# Nanobody edits against a DUF3224 domain-containing protein

The target was a DUF3224 domain-containing protein, with this sequence: MSHQASGTFTVSITPVPPAEGAAADLHGRMTLSKTFHGGLTGTGEGEMLGSMGPNQSGAYVAMERVRGALDGHEGTFLLVHRGIMDRGAQDLSITVVPGSGTGALEGLVGVFHLTIADGEHRYVLDYTLPAE

The starting nanobody, numbered sequentially along its chain, was: QVQLVETGGGLVQAGGSLRLSCAASGNTLNNFNVGWFRQAPGKQRELVAAINIFGRANYADSVKGRFTISRDNTKGSVYLQMNSLKPEDTAVYYCAAVDFQSSPDEYEYWGRGTQVTVSS

Predicted structure:
Amino acid sequence: MSHQASGTFTVSITPVPPAEGAAADLHGRMTLSKTFHGGLTGTGEGEMLGSMGPNQSGAYVAMERVRGALDGHEGTFLLVHRGIMDRGAQDLSITVVPGSGTGALEGLVGVFHLTIADGEHRYVLDYTLPAE
Amino acid sequence: QVQLVETGGGLVQAGGSLRLSCAASGNTLNNFNVGWFRQAPGKQRELVAAINIFGRANYADSVKGRFTISRDNTKGSVYLQMNSLKPEDTAVYYCAAVDFQSSPDEYEYWGRGTQVTVSS
């Protein structure tokens, strides 16, 4: 069964200091922390690696654990992020990691869509769960 | 909403230095790509320097080697250090910001600007 959950989230990112003795660094590291509202409720915690150059171009990847409820189904799952920017054009993919669901979210599969409007992070998660 | 506040403008003699600061009212700039723009009387607004969330900077050719953009993620602020100032640097300087997950070629938030005047 195909379902759709929507809502908003807040997000905070924090730089991770370079490892002691690290050579020249071609990318940066951040932690991320989210709070979800709407069809998905709970928190997200994750880590991000990325690099952005001078031409508004670059890439980032992230792994994020969500802990909470999706349309009342309690559990956890992972989101994998890949963002590519090329001179201002953005290609962002956010997907539920297969096999990562726990609790009532076991077997969760989905694609997470992000829209930013008026400073607000809005999402739509298109998902499936095994038969109830 | 994000409200940007610039400080540090003023009058300075040629060859002098100024440091501009940009902060978000009630928020941090940590998840924003930030640019400094300037507009002199009768001219179009131009990008002077930009810095992304990872600290990578880029500059207009006219200011390379003289201006340095930086960020302090503890304070959540962004700075423009302007050295070896010339009369042609006289302009209103604006801070602009965009969330790193938005289109990076469109700045969503703009400050009101701070005047920089370089006397000969």

All structures and binding outcomes described here were predicted by computation, and none was measured.

## 1. I53T

The CDR2 edit I53T was predicted to be damaging relative to the starting nanobody. I53 had rested against target I13, whereas the threonine design could not be placed on the target with confidence. A smaller, more polar side chain may have suited this hydrophobic neighbour poorly.

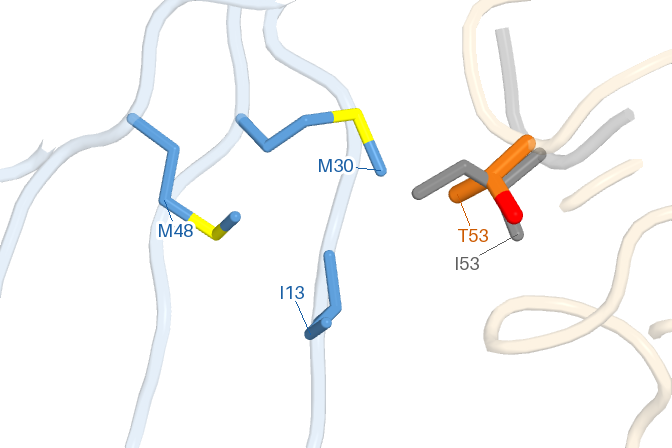
The I53T edit, with the old side chain in gray, the new one in orange and target I13, M30 and M48 in blue. Each close-up shows one of several predicted models, with close polar atoms joined by dashes; the text follows the consensus of the predictions, so the two can differ.

## 2. F54W

F54W, also in CDR2, was tolerated in the prediction, and the starting nanobody remained the current lead. F54 had lain across target strand residues G28, M30, M48, G50 and M52. Tryptophan gave up target M52 but reached R29, L49 and S51. The glycines probably left room for the larger ring, although its wider coverage brought no clear gain.

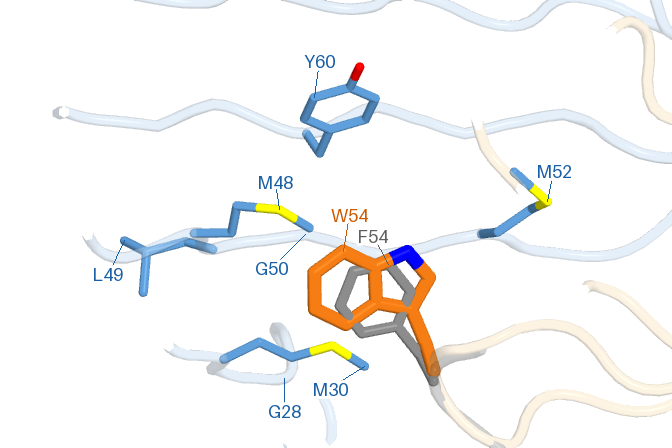
F54W with target G28, M30, M48, L49, G50, M52 and Y60.

## 3. F54W, S102R and P104L

Combining F54W with the CDR3 edits S102R and P104L was predicted to be advantageous, and this design became the current lead. W54 kept the phenylalanine's contacts and added target R29 and L49. S102 had only grazed target Q90 and I116, whereas R102 lay against I116. P104 had touched target G88; L104 also reached Q56 and M85 and formed a backbone-to-backbone hydrogen bond with G88. Unlike proline, leucine has a backbone NH to donate.

Neighbouring CDR3 residues gained contacts with target A89, Q90 and L92, while binder N52 and N58 lost theirs with target M52 and P54. Since F54W alone had been neutral, the CDR3 edits probably contributed, but neither was tested by itself.

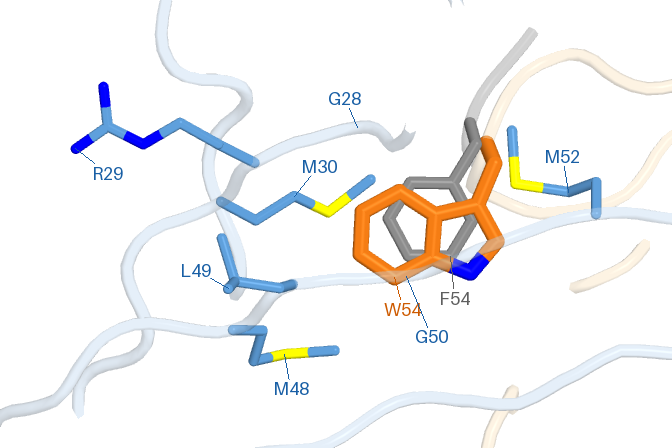
F54W in the combined design, with target G28, R29, M30, M48, L49, G50 and M52.

## 4. F100L

The prediction for F100L in CDR3 was severely damaging. In the current lead, F100 sat among target I13, M48 and Y60, its backbone hydrogen-bonded to target Q90. The leucine design yielded no reliable bound arrangement, suggesting that this hydrophobic cluster depended on the bulk or flat face of the ring.

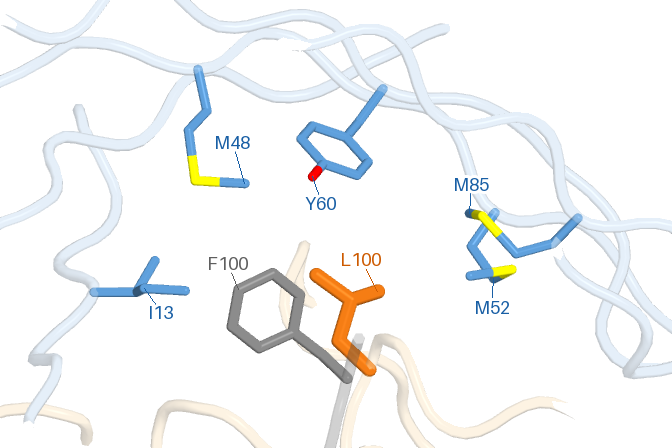
F100L beside target I13, M48, M52, Y60 and M85.

## 5. N52S

N52S in CDR2 came out as advantageous in the prediction and was carried forward into the current lead. The asparagine had scarcely reached target M52, but serine settled against it. Binder W54 meanwhile exchanged its contact with target M52 for one with S51. The shorter side chain may have let the loop sit more comfortably against this strand.

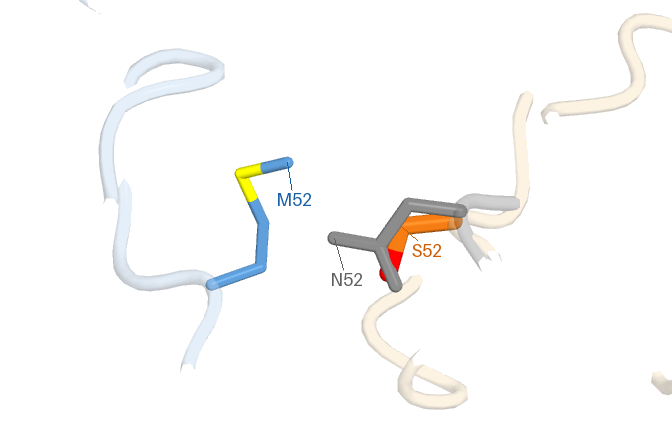
N52S next to target M52.

## 6. L104N

Compared with the current lead, L104N was predicted to be damaging. Asparagine preserved the CDR3 backbone hydrogen bond with target G88 but lost the leucine's packing against Q56, M85 and G88. New hydrogen bonds from binder Q101 and R102 came with further packing losses and did not compensate. The nonpolar side chain at position 104 therefore seemed to matter in its own right.

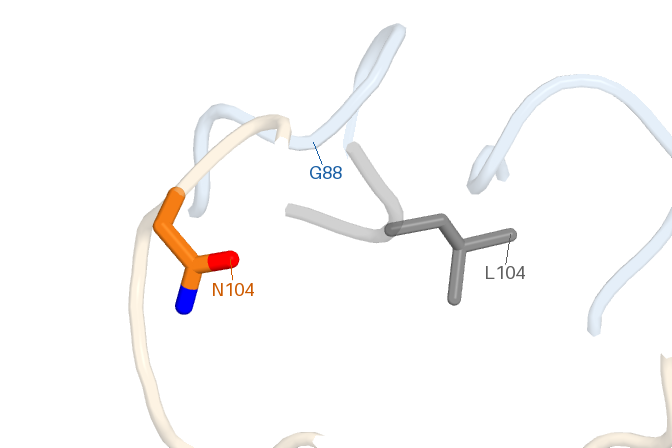
L104N and target G88, with the old binder laid onto the new pose.

## 7. F100N

F100N was computed to be strongly damaging. No dependable complex emerged to compare with the phenylalanine's contacts at target I13, M48 and Y60. A small polar amide was presumably a poor replacement for an aromatic ring among these largely nonpolar side chains.

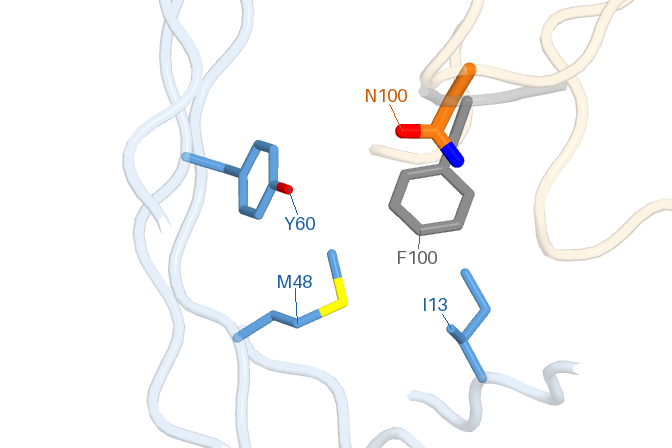
F100N with target I13, M48 and Y60.

## 8. L104M

The edit L104M was predicted to be tolerated, leaving the current lead in place. Like leucine, methionine touched target Q56 and M85 and kept the backbone hydrogen bond with G88, although it no longer packed against that glycine. Binder W54 also lost contact with target S51. Set beside L104N, this suggested that hydrophobic reach mattered more here than exact shape.

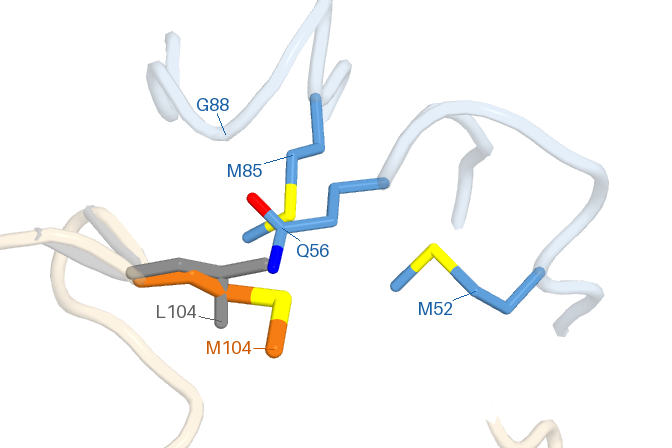
L104M among target M52, Q56, M85 and G88.

## 9. F100S

With F100S, the predicted effect was again highly damaging. Serine offered little to replace the ring that had lain between target I13, M48 and Y60, and the design's position on the target was uncertain. As with the other replacements here, loss of aromatic bulk was a plausible cause.

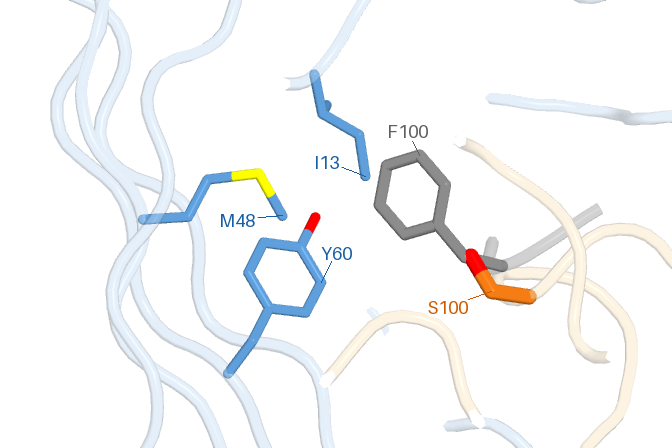
F100S near target I13, M48 and Y60.

## 10. D99Y

D99Y, in CDR3, was predicted to be severely damaging. The aspartate had touched target I116 and hydrogen-bonded to H121. Tyrosine lay against target I116, G119 and H121 but lacked that bond. Despite some new contacts in CDR1 and CDR2, binder I53 left target I13, binder R56 left target G53, and binder F100 lost its backbone bond to target Q90. The bulky ring may have both removed a useful polar interaction and displaced its neighbours.

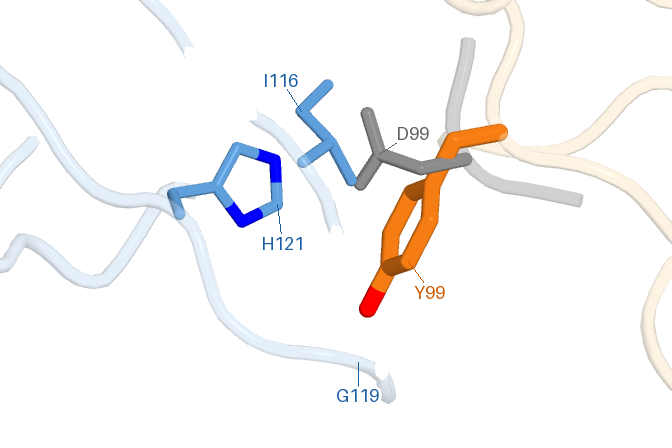
D99Y with target I116, G119 and H121.

## 11. L104D

Modelling indicated that L104D was damaging. Aspartate only brushed target G88, losing both the leucine's backbone hydrogen bond there and its contacts with Q56 and M85. Binder residues 101 to 103 also lost packing, and gains elsewhere did not make up the difference. A short, charged side chain probably suited the surface around target M85 poorly.

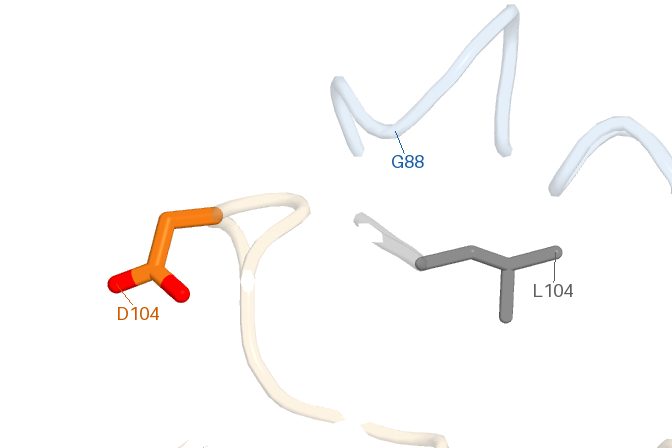
L104D and target G88, with the old binder superimposed on the new pose.

## 12. I53Y

The CDR2 edit I53Y had a strongly damaging predicted effect. In the current lead, isoleucine bridged target I13 and M30. Tyrosine kept M30 but traded I13 for M48, while binder W54 lost target R29 and M48 and binder S52 lost target M52. The new ring appeared to compete with the adjacent tryptophan for the same surface.

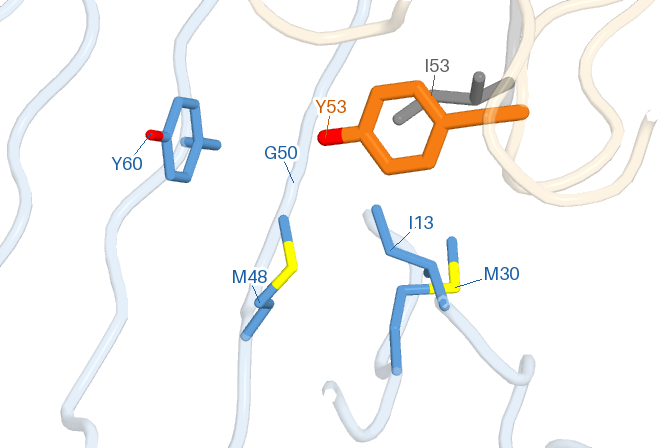
I53Y among target I13, M30, M48, G50 and Y60.

## 13. F100L

F100L, now made in the current lead carrying N52S, was once more predicted to be severely damaging. This time a bound structure was obtained, in which leucine retained the contacts with target I13, M48 and Y60 and the backbone bond to Q90. Binder I53 lost target I13, but other contacts were gained. The contacts did not explain so large a penalty; leucine perhaps filled the space less completely than phenylalanine.

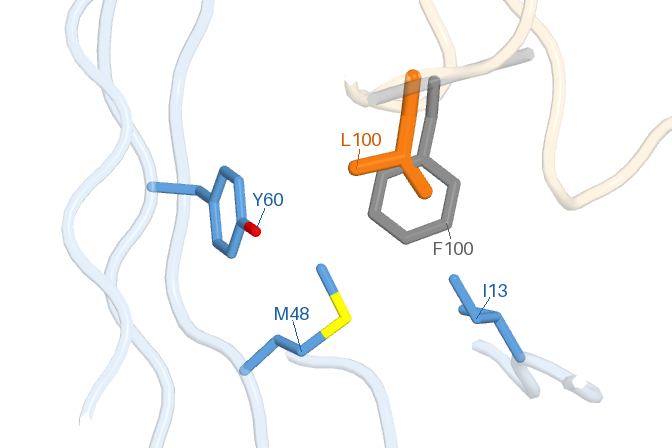
F100L with target I13, M48 and Y60.

## 14. N31S, I53V and N58T

Together, N31S in CDR1 and I53V and N58T in CDR2 were predicted to be damaging. N31 had hydrogen-bonded to the backbone of target V11 and I13, whereas serine simply rested against I13. V53 kept target M30 but lost I13. N58 had been marginally in touch with target Q56, and T58 had no consistent partner. Either the lost hydrogen bonds or the shorter side chain at position 53 could have been responsible, but the edits' effects could not be separated.

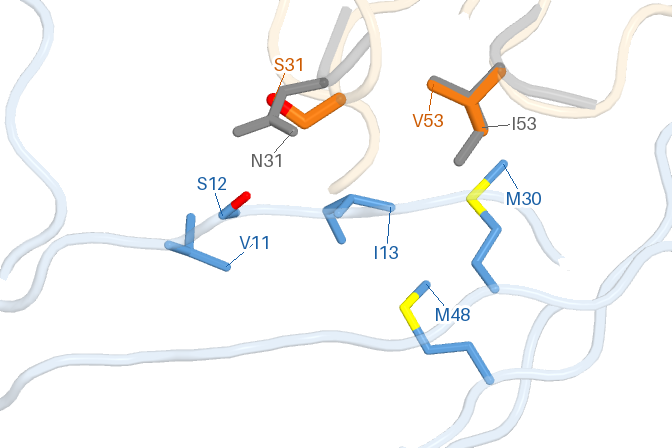
N31S and I53V with target V11, S12, I13, M30 and M48.

## 15. R102P

In CDR3, R102P was computed to be highly damaging. Arginine had lain against target I116, whereas proline met Q90 and L92. Binder F100 lost its backbone bond to target Q90, and binder Q101 and S103 lost their packing against target L92 and A89. Proline's restricted backbone probably reshaped the loop where it followed the target strand.

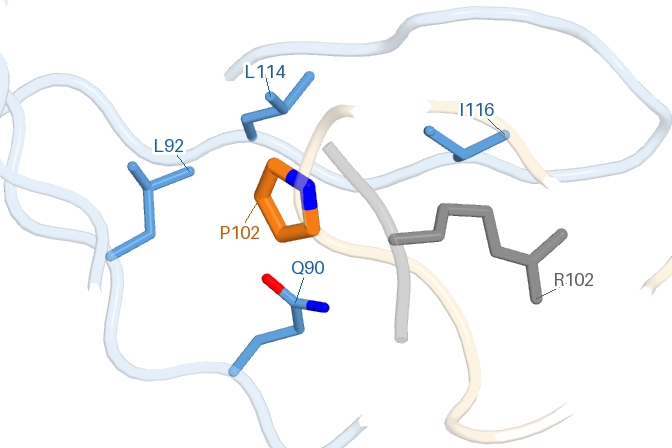
R102P beside target Q90, L92, L114 and I116.

## 16. S52I, R102Q and S103N

The design combining S52I, R102Q and S103N was predicted to be damaging. Yet each edited residue kept its partners: I52 touched target M52, Q102 touched target I116, and N103 met target A89 and hydrogen-bonded to the backbone of Q90. Binder W54 lost target S51, while hydrogen bonds appeared elsewhere. These contacts offered no clear explanation, and no single edit could be blamed.

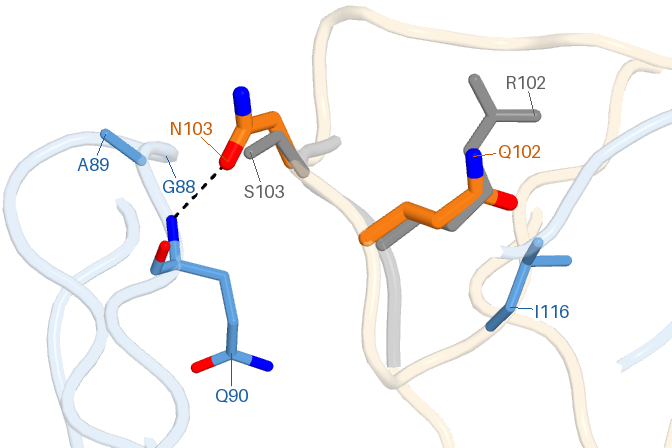
S103N and R102Q with target G88, A89, Q90 and I116.

## 17. N58S

N58S in CDR2 was predicted to be neutral and was not carried forward. The asparagine had only skimmed target Q56, and serine made no persistent contact, consistent with a position at the margin of the interface.

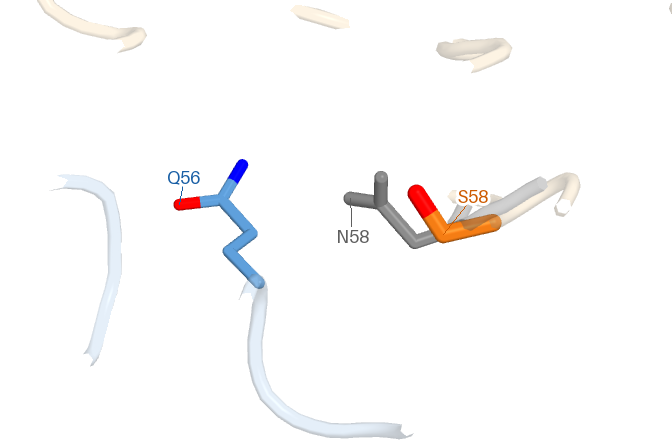
N58S near target Q56.

## The final design and the target's preferences

The best design overall was design 5, carrying N52S, F54W, S102R and P104L: QVQLVETGGGLVQAGGSLRLSCAASGNTLNNFNVGWFRQAPGKQRELVAAISIWGRANYADSVKGRFTISRDNTKGSVYLQMNSLKPEDTAVYYCAAVDFQRSLDEYEYWGRGTQVTVSS

Together, these edits were predicted to be strongly advantageous over the starting nanobody, although the modelled interface was only moderately confident.

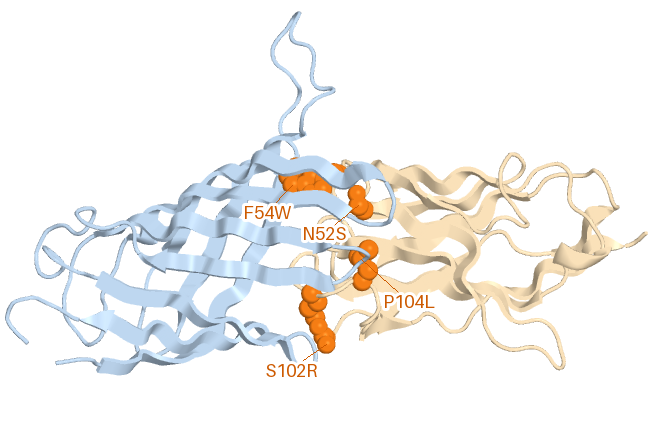
The whole final complex, with the target in pale blue, the binder in pale orange and the side chains that differ from the start as orange spheres.

The predictions favored a hydrophobic centre formed by binder positions 53, 54 and 100. Phenylalanine was preferred at 100, against target I13, M48 and Y60, where even leucine was severely damaging. Isoleucine suited 53 better than polar threonine or bulky tyrosine. At 54, either phenylalanine or tryptophan could cover the target's glycine- and methionine-rich strands.

Around this centre, the predictions favored a small serine at 52, an aspartate at 99 bonded to target H121, and leucine or methionine at 104 reaching target Q56 and M85. Support for binder N31, and for arginine specifically at 102, was less direct, while position 58 appeared to matter little. The changes to avoid were smaller non-aromatic residues at 100, tyrosine at 53 or 99, short polar or acidic residues at 104, and proline at 102, within the stretch of CDR3 that hydrogen-bonded to target G88 and Q90.